# Redesigning a minibinder for a DUF1287 domain-containing protein

The surface this binder covers on its target, a DUF1287 domain-containing protein, is built mostly from loops, with a few residues from strands. It mixes hydrophobic side chains, aspartates and exposed backbone. The binder is a helical miniprotein of 73 residues.

Target sequence: MTIITTAQGFSEKLSNAGILISHDYVVYDGSYRKIDYPNGDVPPHIGVCTDVIIRAYRKVGIDLQKDMHLDIKANVDKYWKVKRPNTDIDHRRVSNMHVFFKRKGKVLPITTNPNDYKPGDIVCWKLGTLDHVGLVVDRKSSDGKRYLVVHNIGSGQNIDDFLFSARIVGHYTYQ

Starting binder: MYTEEDREKIEFLEKMNEEELFEYFKKEYPKVYSEDFFEYVKKTLKRFFKNGESKRTIARFLVNLMRMAELQQ

Co-folded model of the target and the binder:
């Protein structure tokens, strides 16, 4: 008897998780909240862009709050925005996600070729001076040329044709 | 949570048409957001108006972008 337990790869599972949470009602809200640790989350009907990534990973059994906190606590000097570890907020900052994914994930090339961006990839942008993050998901743009993104850029957790709408400054996977 | 200033700005913006909203947003934050992101906002506003999205929801979208810019600066 052959058991096929990995027919759906991790990237596919993460993409599906992103699509699933895009159906949740979430209002953009960046106000500070004290949250539990581990497995803490802000109230389910609010969030910012990083919360999309955190919630997608939670659906696949990974607690980024914990994973990032452990690395931050052990390597504070590598997280230039962190003075003291704080489990309420550290994992919710894009700058800290950059450092974490570079340290513990896989860094992928930043290109102008849509074929280099695949479901399950994490992409970081600069919207000018501002940081943003989203998850590439297994949905195509209307012209079929690129995958769509699940993100929250002020209008909730939406599947959006955003991949090349701002300068890409990070491209990662993490498992 | 929206502040009283945020709520007043939402009320102000929901009276504007599509072109007024984009020009107000671009004028208020010309250095914070990139040109390609301004094009994204322009396309998003066009889609909202074409689809009959409520004026309040459209105003909240722009206020959220303004709040993002203020919090990260």
């Amino acid at each position: 008897m052959t058991i096929i337990t990995t027919a759906q790869g991790f990237s596919e599972k993460l993409s599906n998780a992103g699509i699933l949470i895009s159906h949740d009602y979430v209002v953009y809200d960046g106000s500070y909240r004290k949250i539990d640790y581990p497995n803490g989350d802000v109230p389910p009907h609010i969030g910012v862009c990083t919360d999309v990534i955190i919630r997608a990973y939670r659906k696949v059994g990974i607690d980024l709050q914990k994973d990032m906190h452990l690395d931050i606590k052990a390597n504070v000097d590598k997280y230039w925005k962190v003075k003291r570890p704080n489990t309420d907020i550290d994992h919710r900052r894009v700058s800290n996600m950059h450092v974490f994914f570079k340290r513990k994930g896989k860094v992928l090339p930043i290109t102008t070729n849509p074929n280099d961006y695949k479901p399950g990839d994490i992409v970081c942008w600069k919207l000018g001076t501002l940081d943003h993050v989203g998850l590439v998901v297994d949905r195509k743009s209307s012209d079929g040329k690129r995958y769509l993104v699940v993100h929250n850029i002020g209008s909730g957790q939406n599947i959006d044709d955003f991949l090349f709408s701002a300068r890409i400054v990070g491209h990662y996977t993490y498992q | 949570m929206y502040t009283e200033e945020d709520r007043e700005k939402i009320e102000f913006l929901e009276k504007m048409n599509e072109e007024e909203l984009f020009e107000y947003f671009k004028k208020e934050y010309p250095k914070v957001y990139s040109e390609d992101f301004f094009e994204y906002v322009k396309k998003t506003l066009k889609r909202f108006f074409k689809n009959g999205e409520s004026k309040r929801t459209i105003a909240r979208f722009l206020v959220n972008l303004m709040r993002m810019a203020e919090l990260q600066q």

Every structure and outcome here is a computed prediction, and none comes from an assay. Each step mutates the binder and compares the result with the baseline, the best design so far.

## Step 1: L71E

Problem: Binder Leu71, in helix 4, has no steady contact with the target. How does L71E affect recognition?

Solution: Predicted recognition improves, and L71E joins the baseline. Glu71 rests against target Gly30, so the gain plausibly comes from engaging a loop that leucine left alone.

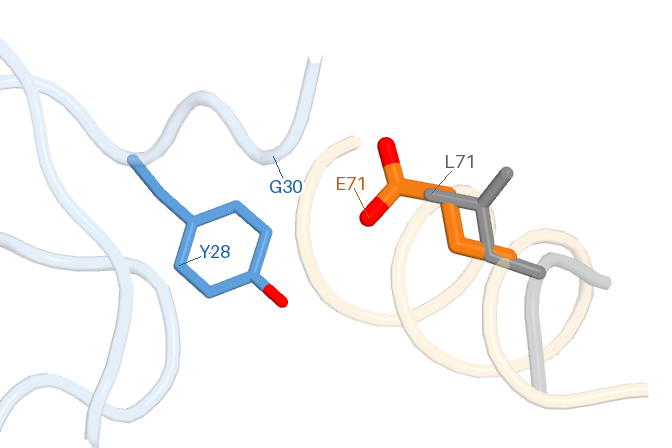
L71E near target Tyr28 and Gly30, with the old side chain gray, the new one orange and target residues blue. Here and below, any dashes link polar atoms that lie close in one sampled model; the text follows the consensus of the predictions, so the two can differ.

## Step 2: F37L

Problem: Binder Phe37, in helix 3, nestles against target Leu127, Ile153 and Phe162. Does the F37L variant gain or lose affinity?

Solution: It loses predicted affinity. Leu37 keeps only Leu127, and although a few contacts form elsewhere, binder Val32 loses its hydrogen bonds to target Thr129. Leucine is probably too small to span this hydrophobic patch.

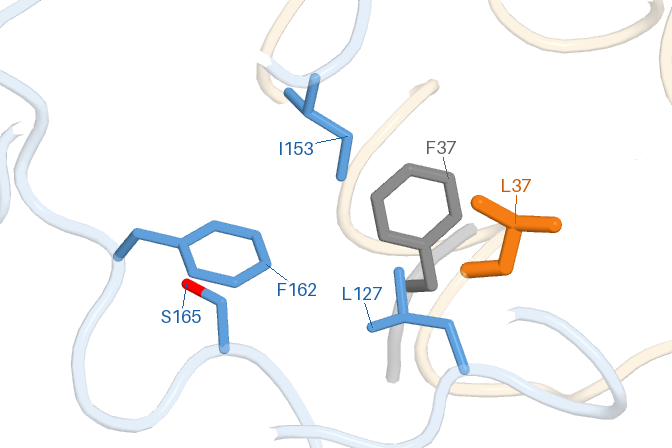
F37L with target Leu127, Ile153, Phe162 and Ser165.

## Step 3: F37V

Problem: Is F37V, which replaces the same ring with a short, branched side chain, likely to hurt the interaction?

Solution: Yes, it likely does, so Phe37 stays. Val37 also reaches only target Leu127, and the backbone hydrogen bond between that residue and binder Ser34 disappears. Hydrophobicity without reach seems insufficient here.

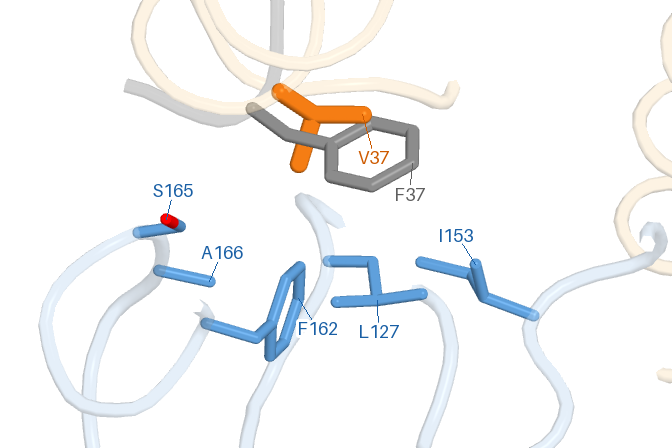
F37V with target Leu127, Ile153 and Phe162.

## Step 4: Y40M, M68A and E71F

Problem: Binder Tyr40, in helix 3, lies against target Ile153, Asp160, Phe162 and Ser165 and hydrogen-bonds to Asp160. In helix 4, Met68 touches target Tyr28 and Leu130, and Glu71 touches Gly30. What do Y40M, M68A and E71F together do to recognition?

Solution: Predicted recognition suffers badly. The model cannot place the binder reliably, which leaves no new contacts to inspect, and this step cannot separate the three mutations.

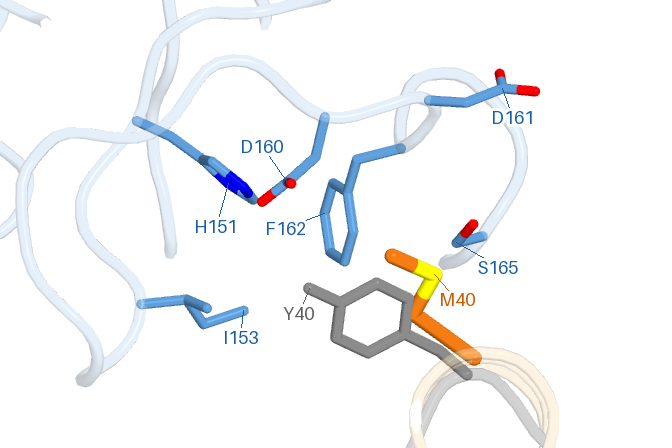
Y40M with target Ile153, Asp160, Phe162 and Ser165.

## Step 5: Y40M

Problem: Y40M alone replaces the tyrosine that meets target Ile153, Asp160, Phe162 and Ser165. Does affinity rise or fall?

Solution: Predicted affinity falls sharply, again without a dependable bound structure. This mutation could by itself account for the previous result. Methionine lacks both the flat ring and the hydroxyl suited to Asp160, and either may matter.

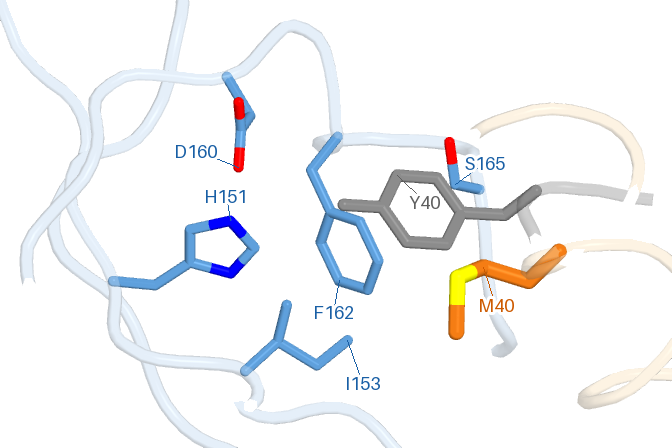
Y40M on its own, with target His151, Ile153, Asp160 and Phe162.

## Step 6: F37M, Y40E and R60L

Problem: Binder Phe37 and Tyr40 share target Ile153 and Phe162, while Arg60 in helix 4 has no lasting contact. Are F37M, Y40E and R60L likely to hurt the interaction?

Solution: Yes, severely, according to the prediction, which finds no convincing binding arrangement. Losing both rings and putting a negative charge near target Asp160 are plausible causes, though neither is isolated.

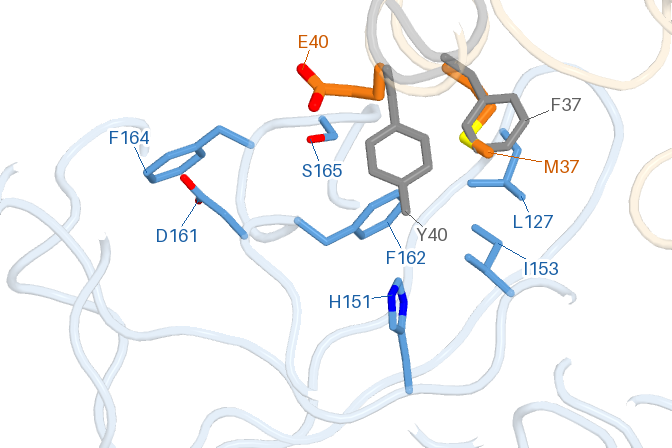
Y40E and F37M laid onto the earlier design's pose, with target Leu127, Ile153 and Phe162.

## Step 7: D36L

Problem: Binder Asp36, in helix 3, sits against target Ser165 and Ala166. How does D36L affect recognition?

Solution: Predicted recognition looks essentially the same, and the baseline stands. Leu36 touches the same pair, suggesting that this contact does not depend on charge.

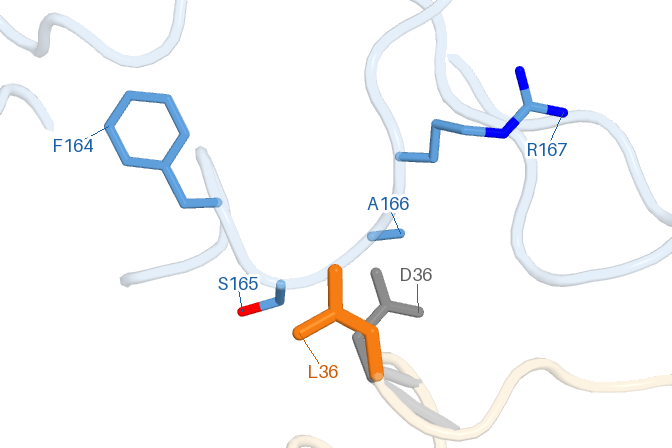
D36L with target Ser165 and Ala166.

## Step 8: R60A

Problem: Binder Arg60 makes no sustained contact with the target. Does the R60A variant gain or lose affinity?

Solution: Neither; predicted affinity is about unchanged, and Arg60 stays. Alanine makes no contact either, so the long, charged side chain appears dispensable.

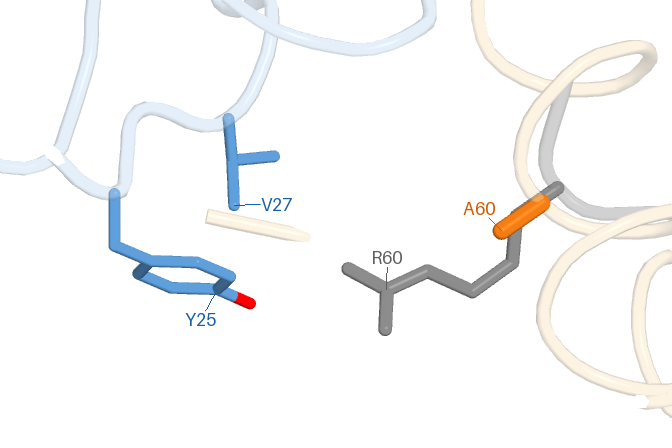
R60A with target Tyr25 and Val27.

## Step 9: R47L

Problem: Binder Arg47, in helix 3, only grazes target Asp160. Is R47L likely to hurt the interaction?

Solution: No, the interaction probably stays the same, as does the baseline. Leu47 has no steady partner, while binder Tyr2 picks up target Val27 and Tyr40 slips off Ile153. The arginine was presumably too marginal to form a useful charge pair.

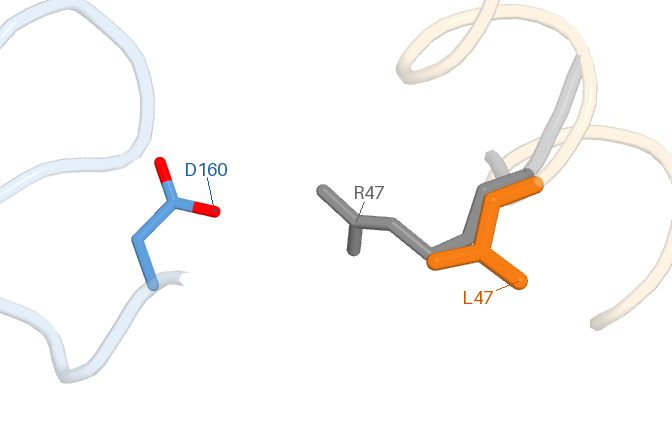
R47L with target Asp160.

## Step 10: E71F

Problem: Binder Glu71 rests on target Gly30. What does E71F alone do to recognition?

Solution: Predicted recognition looks much the same, so Glu71 remains. Phe71 covers target Tyr28, Asp29 and Gly30, and other small contacts form, but binder Tyr40 loses Ile153. Reaching this loop may matter more than the chemistry used to reach it.

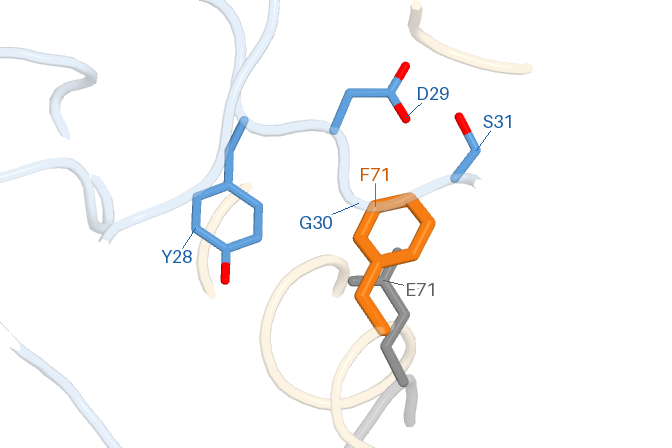
E71F with target Tyr28, Asp29 and Gly30.

## Step 11: P30A, D36L and T57K

Problem: Binder Pro30 in helix 2 and Thr57 in helix 4 have no steady target contacts, and Asp36 touches target Ser165 and Ala166. Do P30A, D36L and T57K together raise or lower affinity?

Solution: The variant gains predicted affinity, and all three mutations join the baseline. The contacts do not explain why: Leu36 keeps the same partners, and Ala30 and Lys57 have none. Replacing proline might steady the helix, but D36L was neutral alone and neither other mutation is isolated.

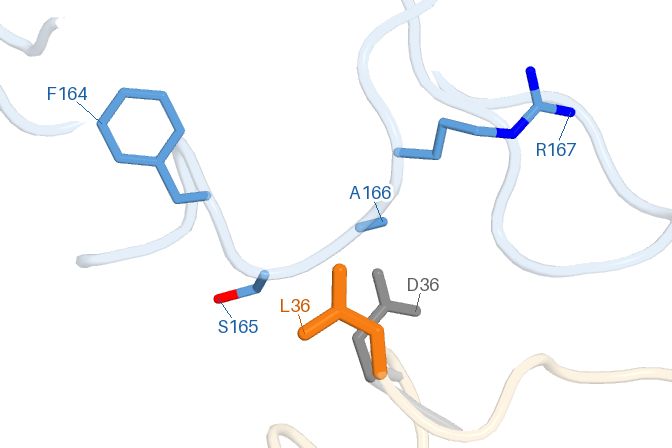
D36L with target Phe164, Ser165, Ala166 and Arg167.

## Step 12: K31V, F61L and R67H

Problem: Binder Lys31, in helix 2, brushes target Thr129. In helix 4, Phe61 covers target Gly154 and Ser155, while Arg67 hydrogen-bonds to the Tyr28 backbone and forms a salt bridge with Asp29. Are K31V, F61L and R67H likely to hurt?

Solution: No, the interaction probably stays the same, and the baseline is kept. Val31 still brushes Thr129, Leu61 retains Gly154, and His67 only skims Tyr28. Binder Met1 trades its hydrogen bond to target Asp29 for contacts with Val27 and Asp29. The salt bridge seems expendable, unless other changes compensate.

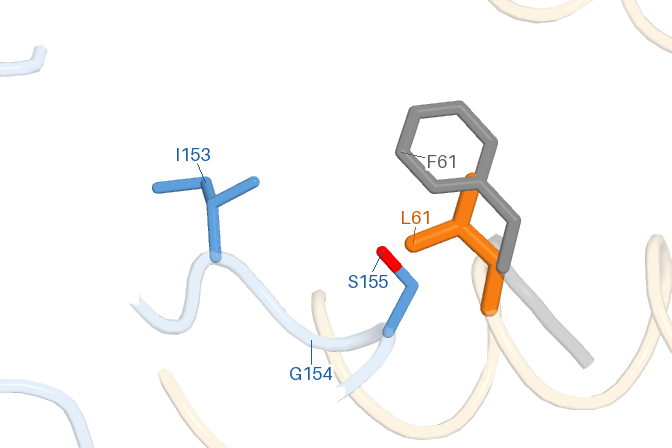
F61L with target Ile153, Gly154 and Ser155.

## Step 13: Y40L, R47N and M68H

Problem: Binder Tyr40 hydrogen-bonds to target Asp160 and lies against Ile153, Phe162 and Ser165. Arg47 grazes Asp160, and Met68 now contacts target Tyr28, Leu130 and Ile153. How do Y40L, R47N and M68H affect recognition?

Solution: Predicted recognition suffers greatly, and no trustworthy complex emerges. Given step 5, losing Tyr40 is the leading suspect, though a polar histidine among hydrophobic neighbours could contribute.

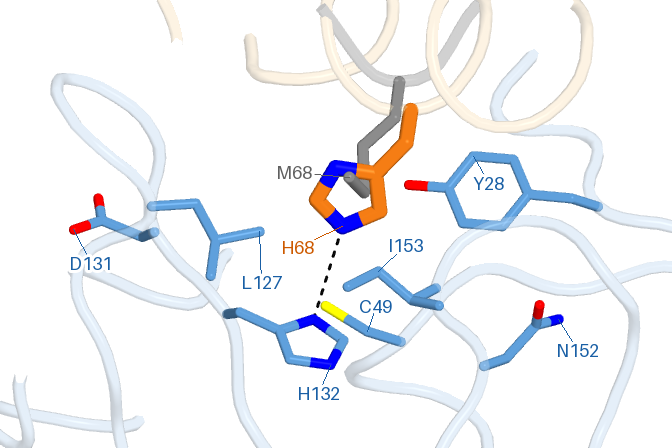
M68H with target Tyr28, Leu127, Asp131 and Ile153.

## Step 14: K46H

Problem: Binder Lys46, in helix 3, has no regular partner on the target. Does the K46H variant gain or lose affinity?

Solution: Neither; predicted affinity holds about level, and Lys46 stays. His46 also lies clear of the target, which likely explains the tolerance. A new hydrogen bond from binder Gln73 to target Thr129 brings no evident benefit.

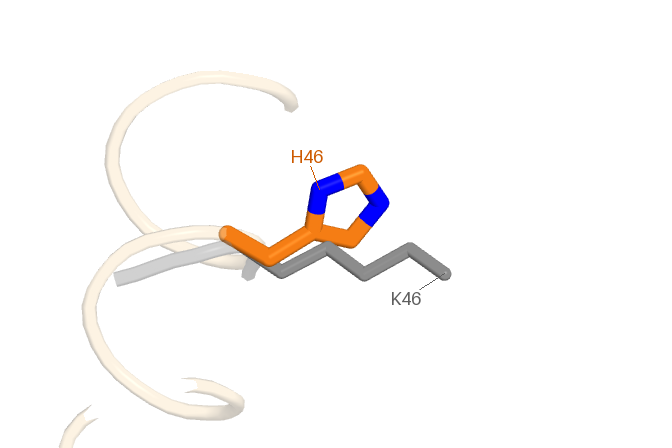
K46H, with no target residue close enough to be drawn.

## Step 15: R67W

Problem: Binder Arg67 bonds to the backbone of target Tyr28 and pairs with Asp29. Is R67W likely to hurt the interaction?

Solution: No, it probably stays the same, and Arg67 is retained. Trp67 lies across target Tyr28, Asp29 and Gly30, while binder Phe61 loses Ser155. Together with step 12, this suggests that the loop does not require a positive partner.

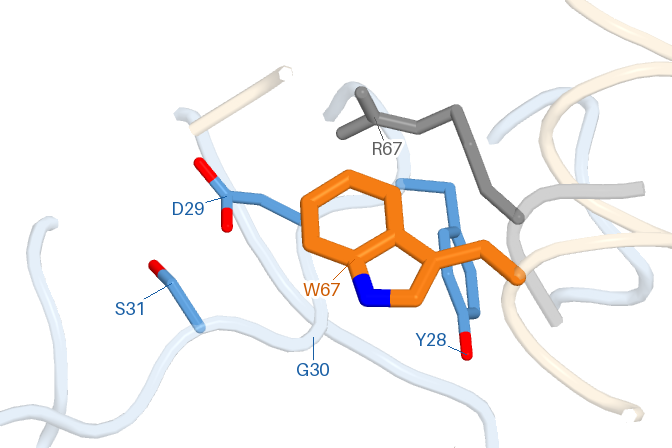
R67W with target Tyr28, Asp29, Gly30 and Ser31.

## Step 16: Y33A, Y40F and A69L

Problem: Binder Tyr33, in a loop, leans on target Leu127 and Leu130. Tyr40 contacts target Ile153, Phe162 and Ser165 and hydrogen-bonds to Asp160, while Ala69 in helix 4 just reaches Leu130. What do Y33A, Y40F and A69L do to recognition?

Solution: Predicted recognition suffers heavily, so the baseline stands. Phe40 keeps its other partners but loses Asp160. Ala33 only skims Leu127 and Gly128, while Leu69 settles against Leu130. Binder Ser34 also loses its backbone bond to Leu127, and Phe37 loses Phe162. The missing hydroxyl at 40 and the missing ring at 33 are both plausible causes, but neither is isolated.

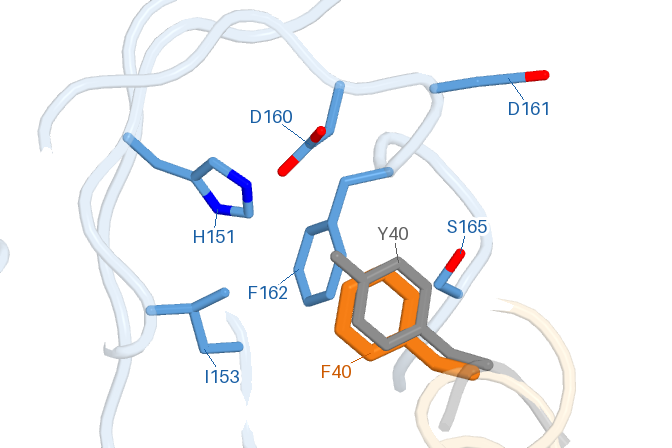
Y40F with target Ile153, Asp160, Phe162 and Ser165.

## The resulting design

The best design is the one from step 11, carrying P30A, D36L, T57K and L71E. It is predicted to bind far better than the start, with a confidently modelled interface.

Final binder: MYTEEDREKIEFLEKMNEEELFEYFKKEYAKVYSELFFEYVKKTLKRFFKNGESKRKIARFLVNLMRMAEEQQ

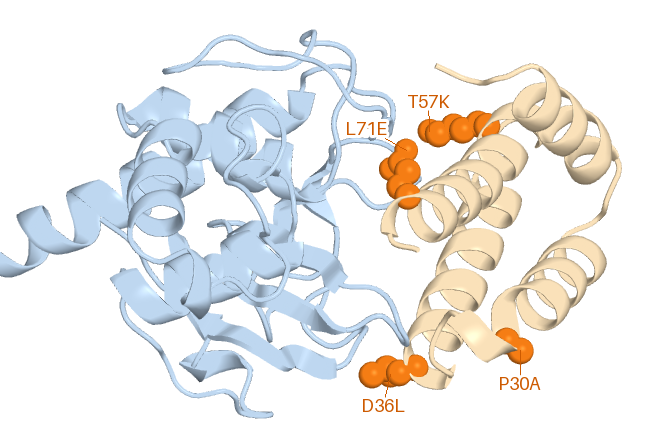
The whole final complex, with the target pale blue, the binder pale orange and side chains that differ from the start as orange spheres.

## What this target wants

The predictions favor two aromatic side chains on binder helix 3: phenylalanine at 37, spanning target Leu127, Ile153 and Phe162, and tyrosine at 40, covering Ile153 and Phe162 while hydrogen-bonding to Asp160. They disfavor smaller aliphatic residues at 37, and every variant lacking Tyr40 fares far worse, although only Y40M is tested alone.

Around this core, the modelled interface uses backbone hydrogen bonds from binder Val32 and Ser34 to target Thr129 and Leu127. Binder Tyr33 and Met68 add hydrophobic contact with target Leu130. Both change only in combinations, so keeping them is the cautious choice.

At binder position 71, the predictions favor a side chain that reaches target Gly30, with glutamate and phenylalanine doing about equally well. Positions 36, 46, 47, 60 and 67 tolerate the single substitutions tried, and Ala30, Leu36 and Lys57 are favored as a set. Above all, the predictions argue against giving up either ring on helix 3.